Client: My target is the transcriptional repressor NrdR: MQCPRCKHKNSKVLESRTTQEDHAIRRRRECLSCHFRFSTYEQVEILDLSVIKRDGRREPYYFEKLYNGIVKAFEKRPDTEKDIRRFAESIERDIHKKAKGGEVKSSEIGAIVIKRLKRKDPVAYLRFASVYLQFQDIKDFEEAINVFPNYKIQNKKTINN

My starting nanobody is: QLQLVETGGGLVKPGGSLRLSCVVSGFTSNNYILAWVRQAPGKELEWVSSIELSEGRIYYEDSVKGRFTISTDNAKNTLYLQMSSLKPEDTAVYYCAREKGFFWDANGNDRHWGQGTQVTVSS

Folding the sequences together gives this model.
């Protein structure tokens, strides 16, 4: 670990602590050359995630596939690309939490996205669901809309608009 | 009009290195995933490595991790595979492939392949 002051490669560890938030180790270090004191953090990363598709085939988890699916759902919605990207990144974290042994089913990814879209934007949810669940007729859309209690109430009241 | 042209294959001794190149022409969108796949004699196609063009995220098959490096030069529309510490088991025809980076349920089946380049690792 290079010293941030003088770039010397060797330091001694004065103290180590486990942080409770990120399963990380905080280390207090002193440079063996210039005696500068600094802290480092060591964290566990889960680097690889595989997706098990409906036909049983495996492929790498691709953020691009997640992101493009979500972007399509927000087409013509007021959210910015940066907002949509942050939303996709939060869903990626949920996917990592769901994964078992570095694996996740594509159906589980779809379920996570649907759950998050229902809360975030009902219009984006419907756009995503129509493609992902392969809606064939109006009944599919009606069933998807009926999961929102406020819509059921408003639909009965909206007669002459 | 999409074309994928692989170069850089050849004969190399075990422990040697090669750099494969794939020039991708005929597209202007960056919503694709580029991949290297290989086929050893008498075996099925095996995925080797992938890169997402939009994000630059990189993926490796376990047997090549630490030995192979995938990269791109966006200015030249070129995908690379730097192979080092080559083993006889790496002997195969290597193909450059492109697939759409769209959500899993859409069956992104539009894969395009190059003609391949032969890599032979032999004493």
């Amino acid at each position: 670990m290079q010293c941030p002051r003088c770039k010397h490669k060797n330091s001694k560890v004065l103290e180590s602590r486990t942080t409770q938030e990120d399963h990380a180790i905080r280390r207090r270090r002193e440079c063996l050359s210039c005696h500068f004191r600094f802290s480092t953090y060591e964290q566990v990363e889960i680097l690889d995630l595989s997706v098990i598709k409906r036909d049983g085939r495996r492929e790498p988890y691709y953020f691009e596939k997640l992101y493009n699916g979500i972007v399509k759902a927000f087409e013509k919605r007021p959210d910015t690309e940066k907002d949509i990207r942050r939303f996709a990144e939060s869903i990626e974290r949920d996917i990592h939490k769901k994964a078992k042994g570095g694996e996740v089913k594509s159906s589980e990814i779809g379920a996570i996205v649907i759950k998050r879209l229902k809360r975030k934007d009902p219009v984006a949810y419907l756009r995503f669901a129509s493609v992902y669940l392969q809606f064939q007729d109006i009944k599919d859309f009606e069933e998807a809309i009926n999961v929102f209690p406020n819509y059921k109430i408003q639909n009965k009241k909206t007669i002459n608009n | 009009q999409l074309q994928l042209v692989e170069t850089g294959g050849g004969l190399v001794k075990p422990g040697g290195s090669l750099r494969l190149s794939c020039v991708v022409s005929g597209f202007t969108s960056n919503n694709y995933i580029l991949a290297w796949v290989r086929q050893a004699p008498g075996k099925e196609l095996e995925w080797v490595s992938s890169i997402e063009l939009s994000e630059g995220r990189i993926y490796y098959e376990d047997s090549v991790k630490g030995r192979f490096t995938i990269s791109t030069d966006n200015a030249k529309n070129t995908l690379y595979l730097q192979m080092s510490s080559l083993k006889p088991e790496d002997t195969a025809v290597y193909y450059c492939a492109r697939e759409k980076g769209f959500f899993w349920d859409a069956n992104g089946n539009d894969r395009h392949w190059g003609q391949g380049t032969q890599v032979t690792v032999s004493s």

Where do they meet?

Consultant: At a largely helical site, where target Tyr62, Leu66, Ile109 and Phe128 offer hydrophobic surface near charged Glu59, Glu64 and Lys65. Numbering is sequential along each chain. All structures and binding effects here are computed, and none is measured.

Client: Taking this nanobody as the parent sequence, what about lysine in place of Ser54 in CDR2 and alanine in place of Trp104 in CDR3?

Consultant: Predicted binding is reduced, with no reliable placement on the target. Ser54 hydrogen-bonds to target Glu64, while Trp104 lies against target Val51, Tyr61 and Leu66 and hydrogen-bonds to Glu59. Losing that ring plausibly hurts, but neither mutation is isolated.

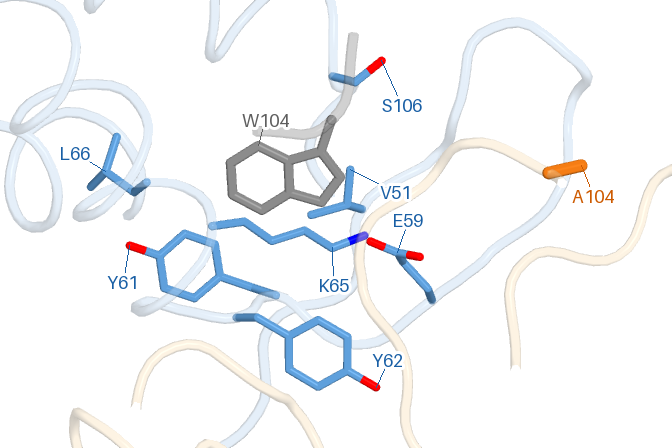
Alanine (orange) in place of Trp104 (gray), overlaid on the parent pose, with target Val51, Glu59, Tyr61 and Leu66 in blue. These views use one predicted model apiece and draw its polar contacts as dashes; a bond that most other predictions lack is treated as absent in the text.

Client: Threonine in place of Ser50 in CDR2, with proline in place of Gly101 in CDR3?

Consultant: This reduces predicted binding. Ser50 hydrogen-bonds to target Tyr62, and the Gly101 backbone to target Asn68. Branching or a stiffer backbone could disturb these bonds, though the new arrangement is uncertain.

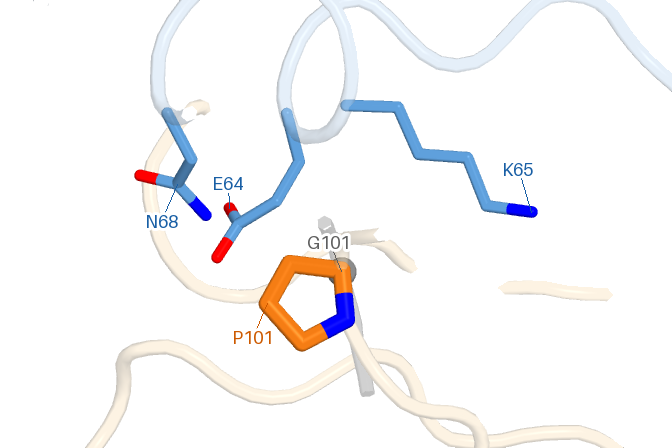
Proline in place of Gly101, overlaid on the parent pose near target Lys65 and Asn68.

Client: Asparagine in place of Glu52 and serine in place of Arg57, both in CDR2?

Consultant: Predicted binding is reduced, and no dependable pose emerges. Glu52 hydrogen-bonds to the backbone of target Phe63 and Glu64. Binder Arg57 forms a salt bridge with target Glu92, which serine cannot supply. Either mutation could be responsible.

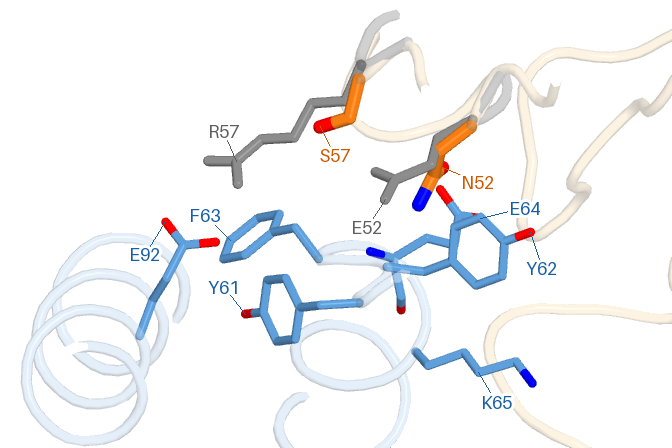
Asparagine and serine in place of Glu52 and Arg57, overlaid near target Phe63, Glu64 and Glu92.

Client: Leucine in place of Tyr59 in CDR2?

Consultant: That design has reduced predicted binding. Tyr59 rests against target Tyr61 and Tyr62 and hydrogen-bonds to the target backbone. Leucine's contacts are unresolved, but the missing ring and hydroxyl probably matter.

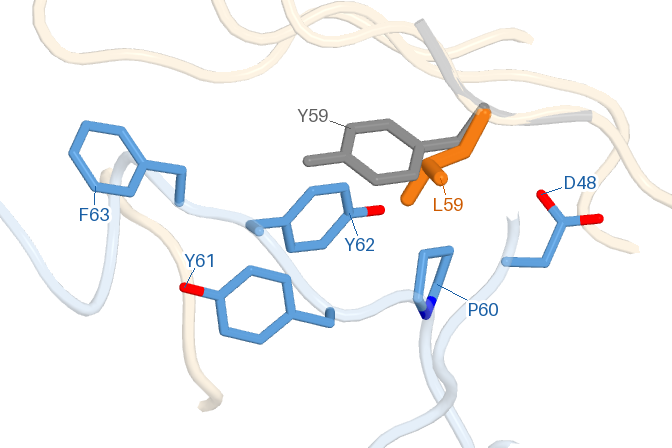
Leucine in place of Tyr59, overlaid near target Tyr61, Tyr62 and Phe63.

Client: Tyrosine in place of Asn30 in CDR1, plus arginine in place of Glu52?

Consultant: Together they reduce predicted binding. Asn30 only grazes target Glu64. Arginine removes the like-charge pairing of Glu52 with that residue, but may fit poorly there. The pose is too uncertain to tell.

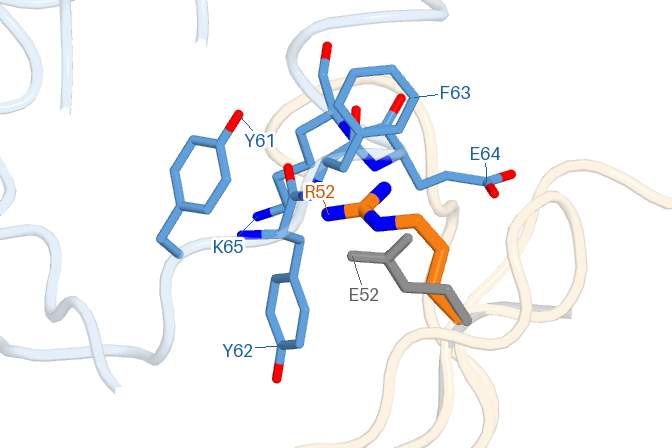
Arginine in place of Glu52, overlaid near target Tyr62, Phe63 and Glu64.

Client: Tyrosine in place of Glu52 and arginine in place of Gly101?

Consultant: Predicted binding is reduced. Glu52 sits against target Tyr62 through Glu64, and Gly101 beside target Asn68. Either larger replacement might crowd its neighbours, although no trustworthy structure confirms it.

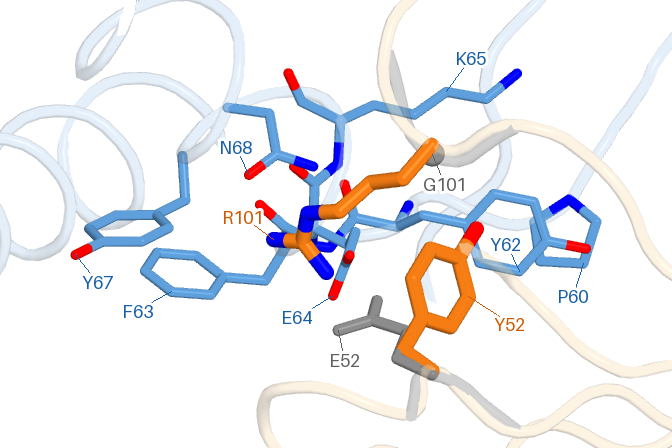
Tyrosine and arginine in place of Glu52 and Gly101, overlaid near target Tyr62, Glu64 and Asn68.

Client: What about tyrosine in place of Ser50?

Consultant: It reduces predicted binding and leaves the pose unsettled. The small serine both touches and hydrogen-bonds to target Tyr62, so there may be no room for a ring.

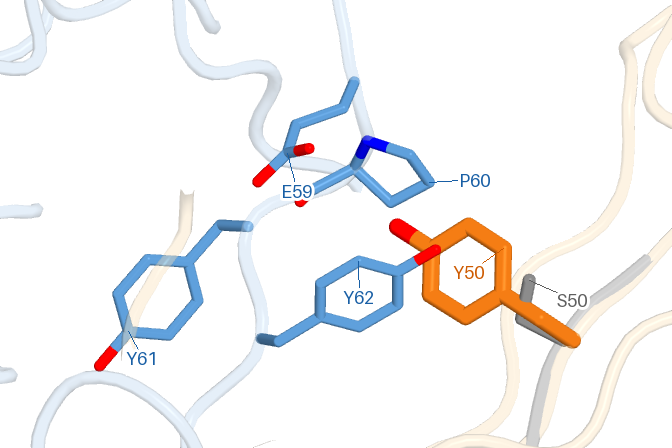
Tyrosine in place of Ser50, overlaid near target Pro60 and Tyr62.

Client: Asparagine in place of Arg57, with leucine in place of Gly101?

Consultant: Predicted binding is reduced for the pair. Asparagine lacks the charge that pairs with target Glu92, and leucine adds bulk near target Asn68. Their placement is unclear, and their effects cannot be separated here.

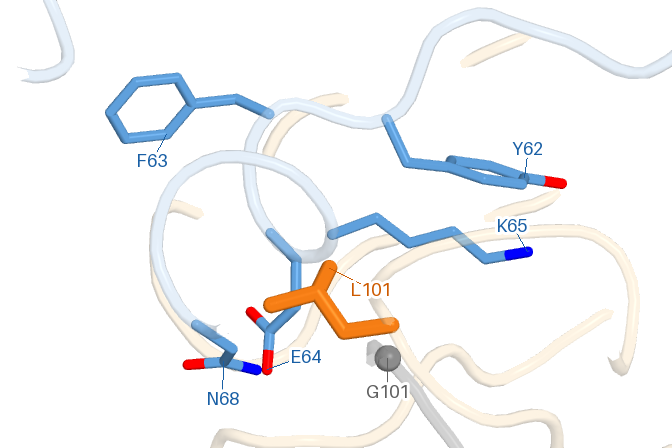
Leucine in place of Gly101, overlaid near target Glu64, Lys65 and Asn68.

Client: Isoleucine in place of Arg57, alone?

Consultant: This also reduces predicted binding. Arginine leans on target Phe63 and reaches Glu92. The new contacts are unknown, but a hydrophobic side chain apparently cannot replace that reach and charge.

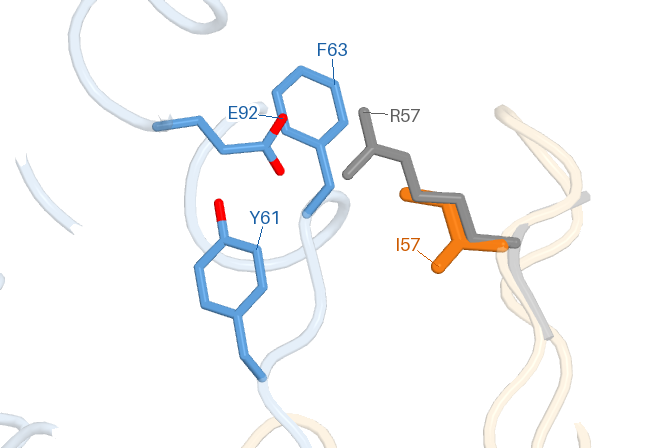
Isoleucine in place of Arg57, overlaid near target Phe63 and Glu92.

Client: Aspartate in place of Glu52?

Consultant: Predicted binding is reduced, without a clear pose. Aspartate keeps the negative charge that may repel target Glu64, and is perhaps too short for glutamate's hydrogen bonds to the target backbone.

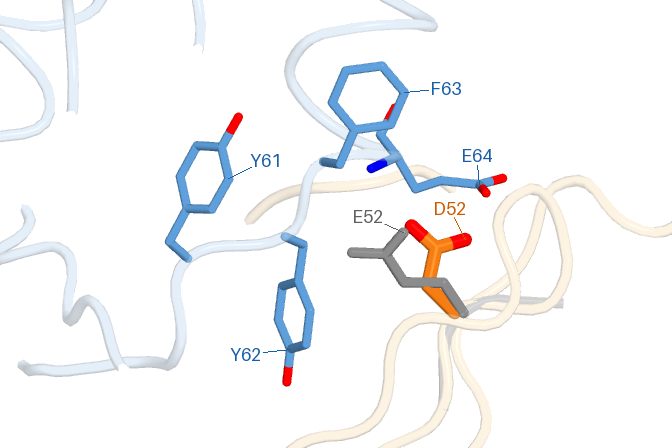
Aspartate in place of Glu52, overlaid near target Phe63 and Glu64.

Client: Leucine in place of both Glu55 and Arg57 in CDR2?

Consultant: The result is reduced predicted binding. Both original residues touch target Phe63, and they form salt bridges with target Arg85 and Glu92 respectively. Leucines cannot make those bridges, and where they settle is uncertain.

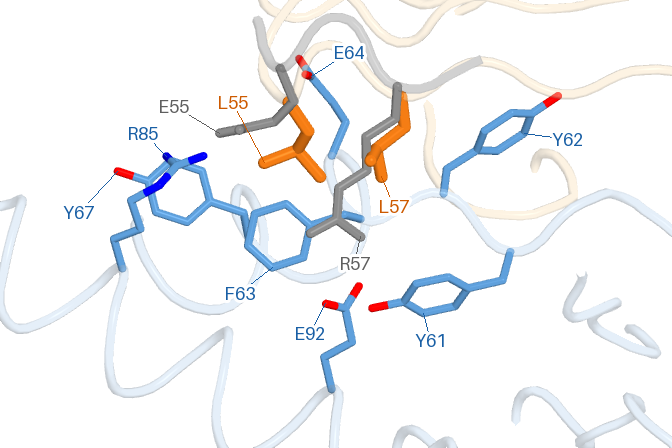
Leucines in place of Glu55 and Arg57, overlaid near target Phe63, Arg85 and Glu92.

Client: Tyrosine in place of Asn31 in CDR1, and phenylalanine in place of Arg57?

Consultant: Predicted binding is reduced, with the pose in doubt. Asn31 merely brushes target Glu64 and Asn68. Losing arginine's bridge to target Glu92 would fit its other replacements, though tyrosine may contribute.

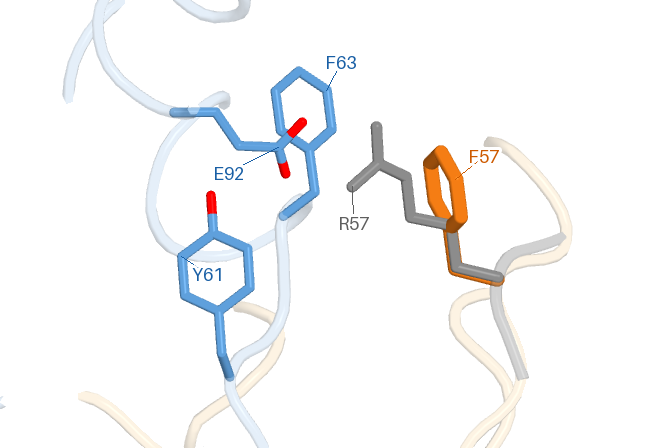
Phenylalanine in place of Arg57, overlaid near target Phe63 and Glu92.

Client: Valine in place of Glu52, with glutamate in place of Arg111 in CDR3?

Consultant: Predicted binding is greatly improved, and this becomes the parent sequence. Valine nestles against target Tyr62 and Glu64 without glutamate's negative charge. Arg111 has no steady contact, whereas Glu111 forms salt bridges with target Lys53 and Arg57, despite lying near target Glu59.

The nanobody also shifts. Its own Arg57 now pairs with target Glu64, Ser54 loses its hydrogen bond, and Glu55 leaves target Phe63 and Arg85. Better charge matching is a likely explanation, but neither mutation can take sole credit.

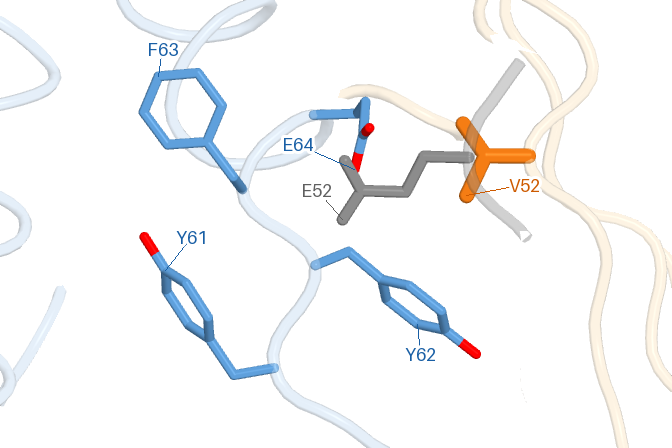
Valine in place of Glu52, with target Tyr62, Phe63 and Glu64.

Client: From there, glycine in place of Ser50, and glutamine in place of Phe103 in CDR3?

Consultant: Predicted binding is greatly reduced, so the parent sequence stays. Glycine loses the hydrogen bond to target Tyr62. Phe103 fits among target Leu66, Ile109, Val113, Phe128 and Tyr132, while glutamine contacts only Phe128 and Val131. The pose moves, and Trp104 loses its hydrogen bond to target Glu59. A polar side chain probably suits that hydrophobic patch poorly, though both mutations may count.

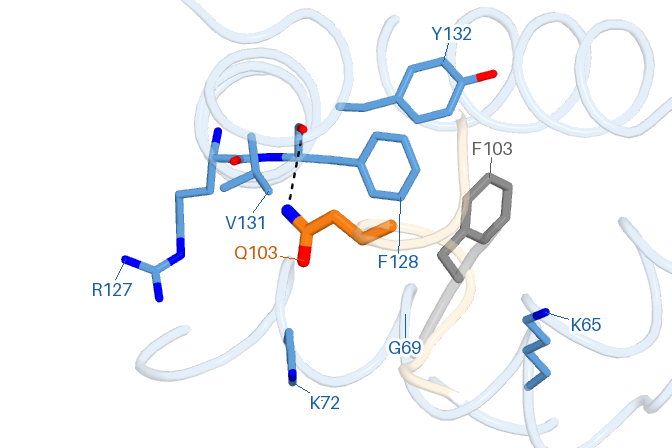
Glutamine in place of Phe103, with target Phe128, Val131 and Tyr132.

Client: Leucine in place of Gly101, by itself?

Consultant: This improves predicted binding and is carried forward. Leucine keeps the backbone hydrogen bond to target Asn68 and adds packing against Glu64, the likely gain. The earlier loss with this leucine may reflect its partner mutation or the different parent sequence.

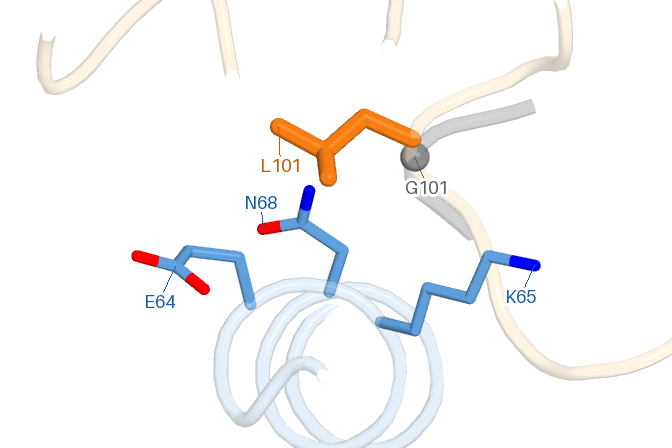
Leucine in place of Gly101, with target Glu64, Lys65 and Asn68.

Client: Threonine in place of Glu55, and arginine in place of Phe102 in CDR3?

Consultant: Predicted binding is improved, and both are kept. Threonine exchanges a like-charge encounter with target Glu64 for a hydrogen bond. Arginine gives up phenylalanine's packing against target Asn68, Gly69 and Lys72 and makes little contact, so its own contacts explain no gain. Elsewhere, binder Tyr59 gains a hydrogen bond to target Glu64, Leu101 meets target Lys65, and Ala106 meets target Arg54, while Glu99 loses a salt bridge to target Lys53. The benefit can only be assigned to the pair.

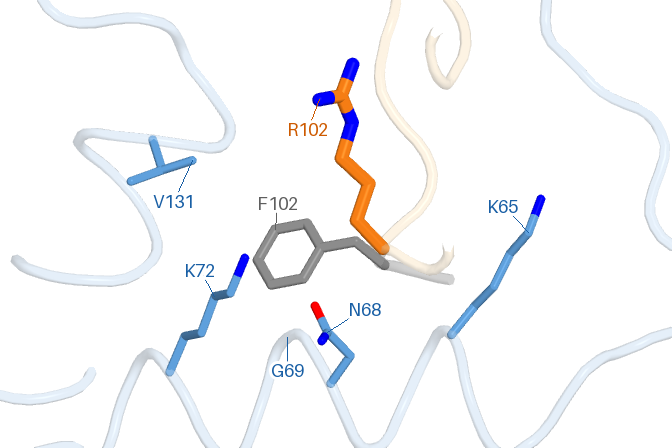
Arginine in place of Phe102, with target Lys65, Asn68, Gly69 and Lys72.

Client: Which design is best overall?

Consultant: The one carrying Val52, Thr55, Leu101, Arg102 and Glu111, with predicted binding greatly improved over the start: QLQLVETGGGLVKPGGSLRLSCVVSGFTSNNYILAWVRQAPGKELEWVSSIVLSTGRIYYEDSVKGRFTISTDNAKNTLYLQMSSLKPEDTAVYYCAREKLRFWDANGNDEHWGQGTQVTVSS

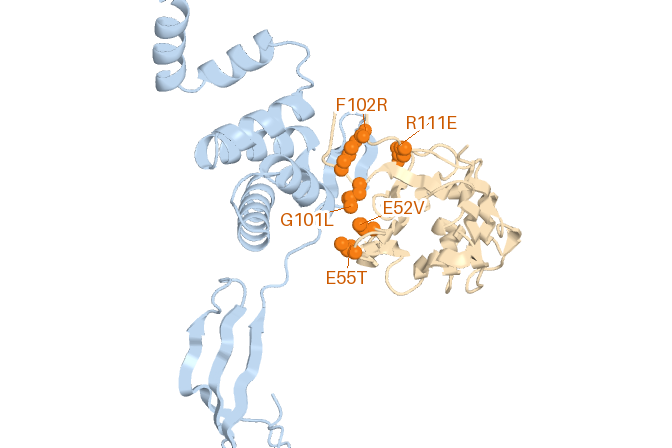
The final complex, with the target pale blue, the binder pale orange and the mutated side chains as orange spheres.

Client: So what does this target want from a binder?

Consultant: The predictions favor large aromatics at binder positions 103 and 104, covering the hydrophobic surface around target Leu66 and Ile109. They favor a small hydroxyl side chain at 50 and tyrosine at 59, both against target Tyr62. Around target Glu64, the preferred combination is valine at 52 and leucine at 101 for packing, threonine at 55 for hydrogen bonding, and arginine at 57 for opposite charge. An acid at 111 complements target Arg57.

They argue against acids beside target Glu64, bulk at 50, uncharged replacements for binder Arg57, and removing the rings at 59, 103 or 104. Advice drawn from paired mutations is less certain than that from single ones.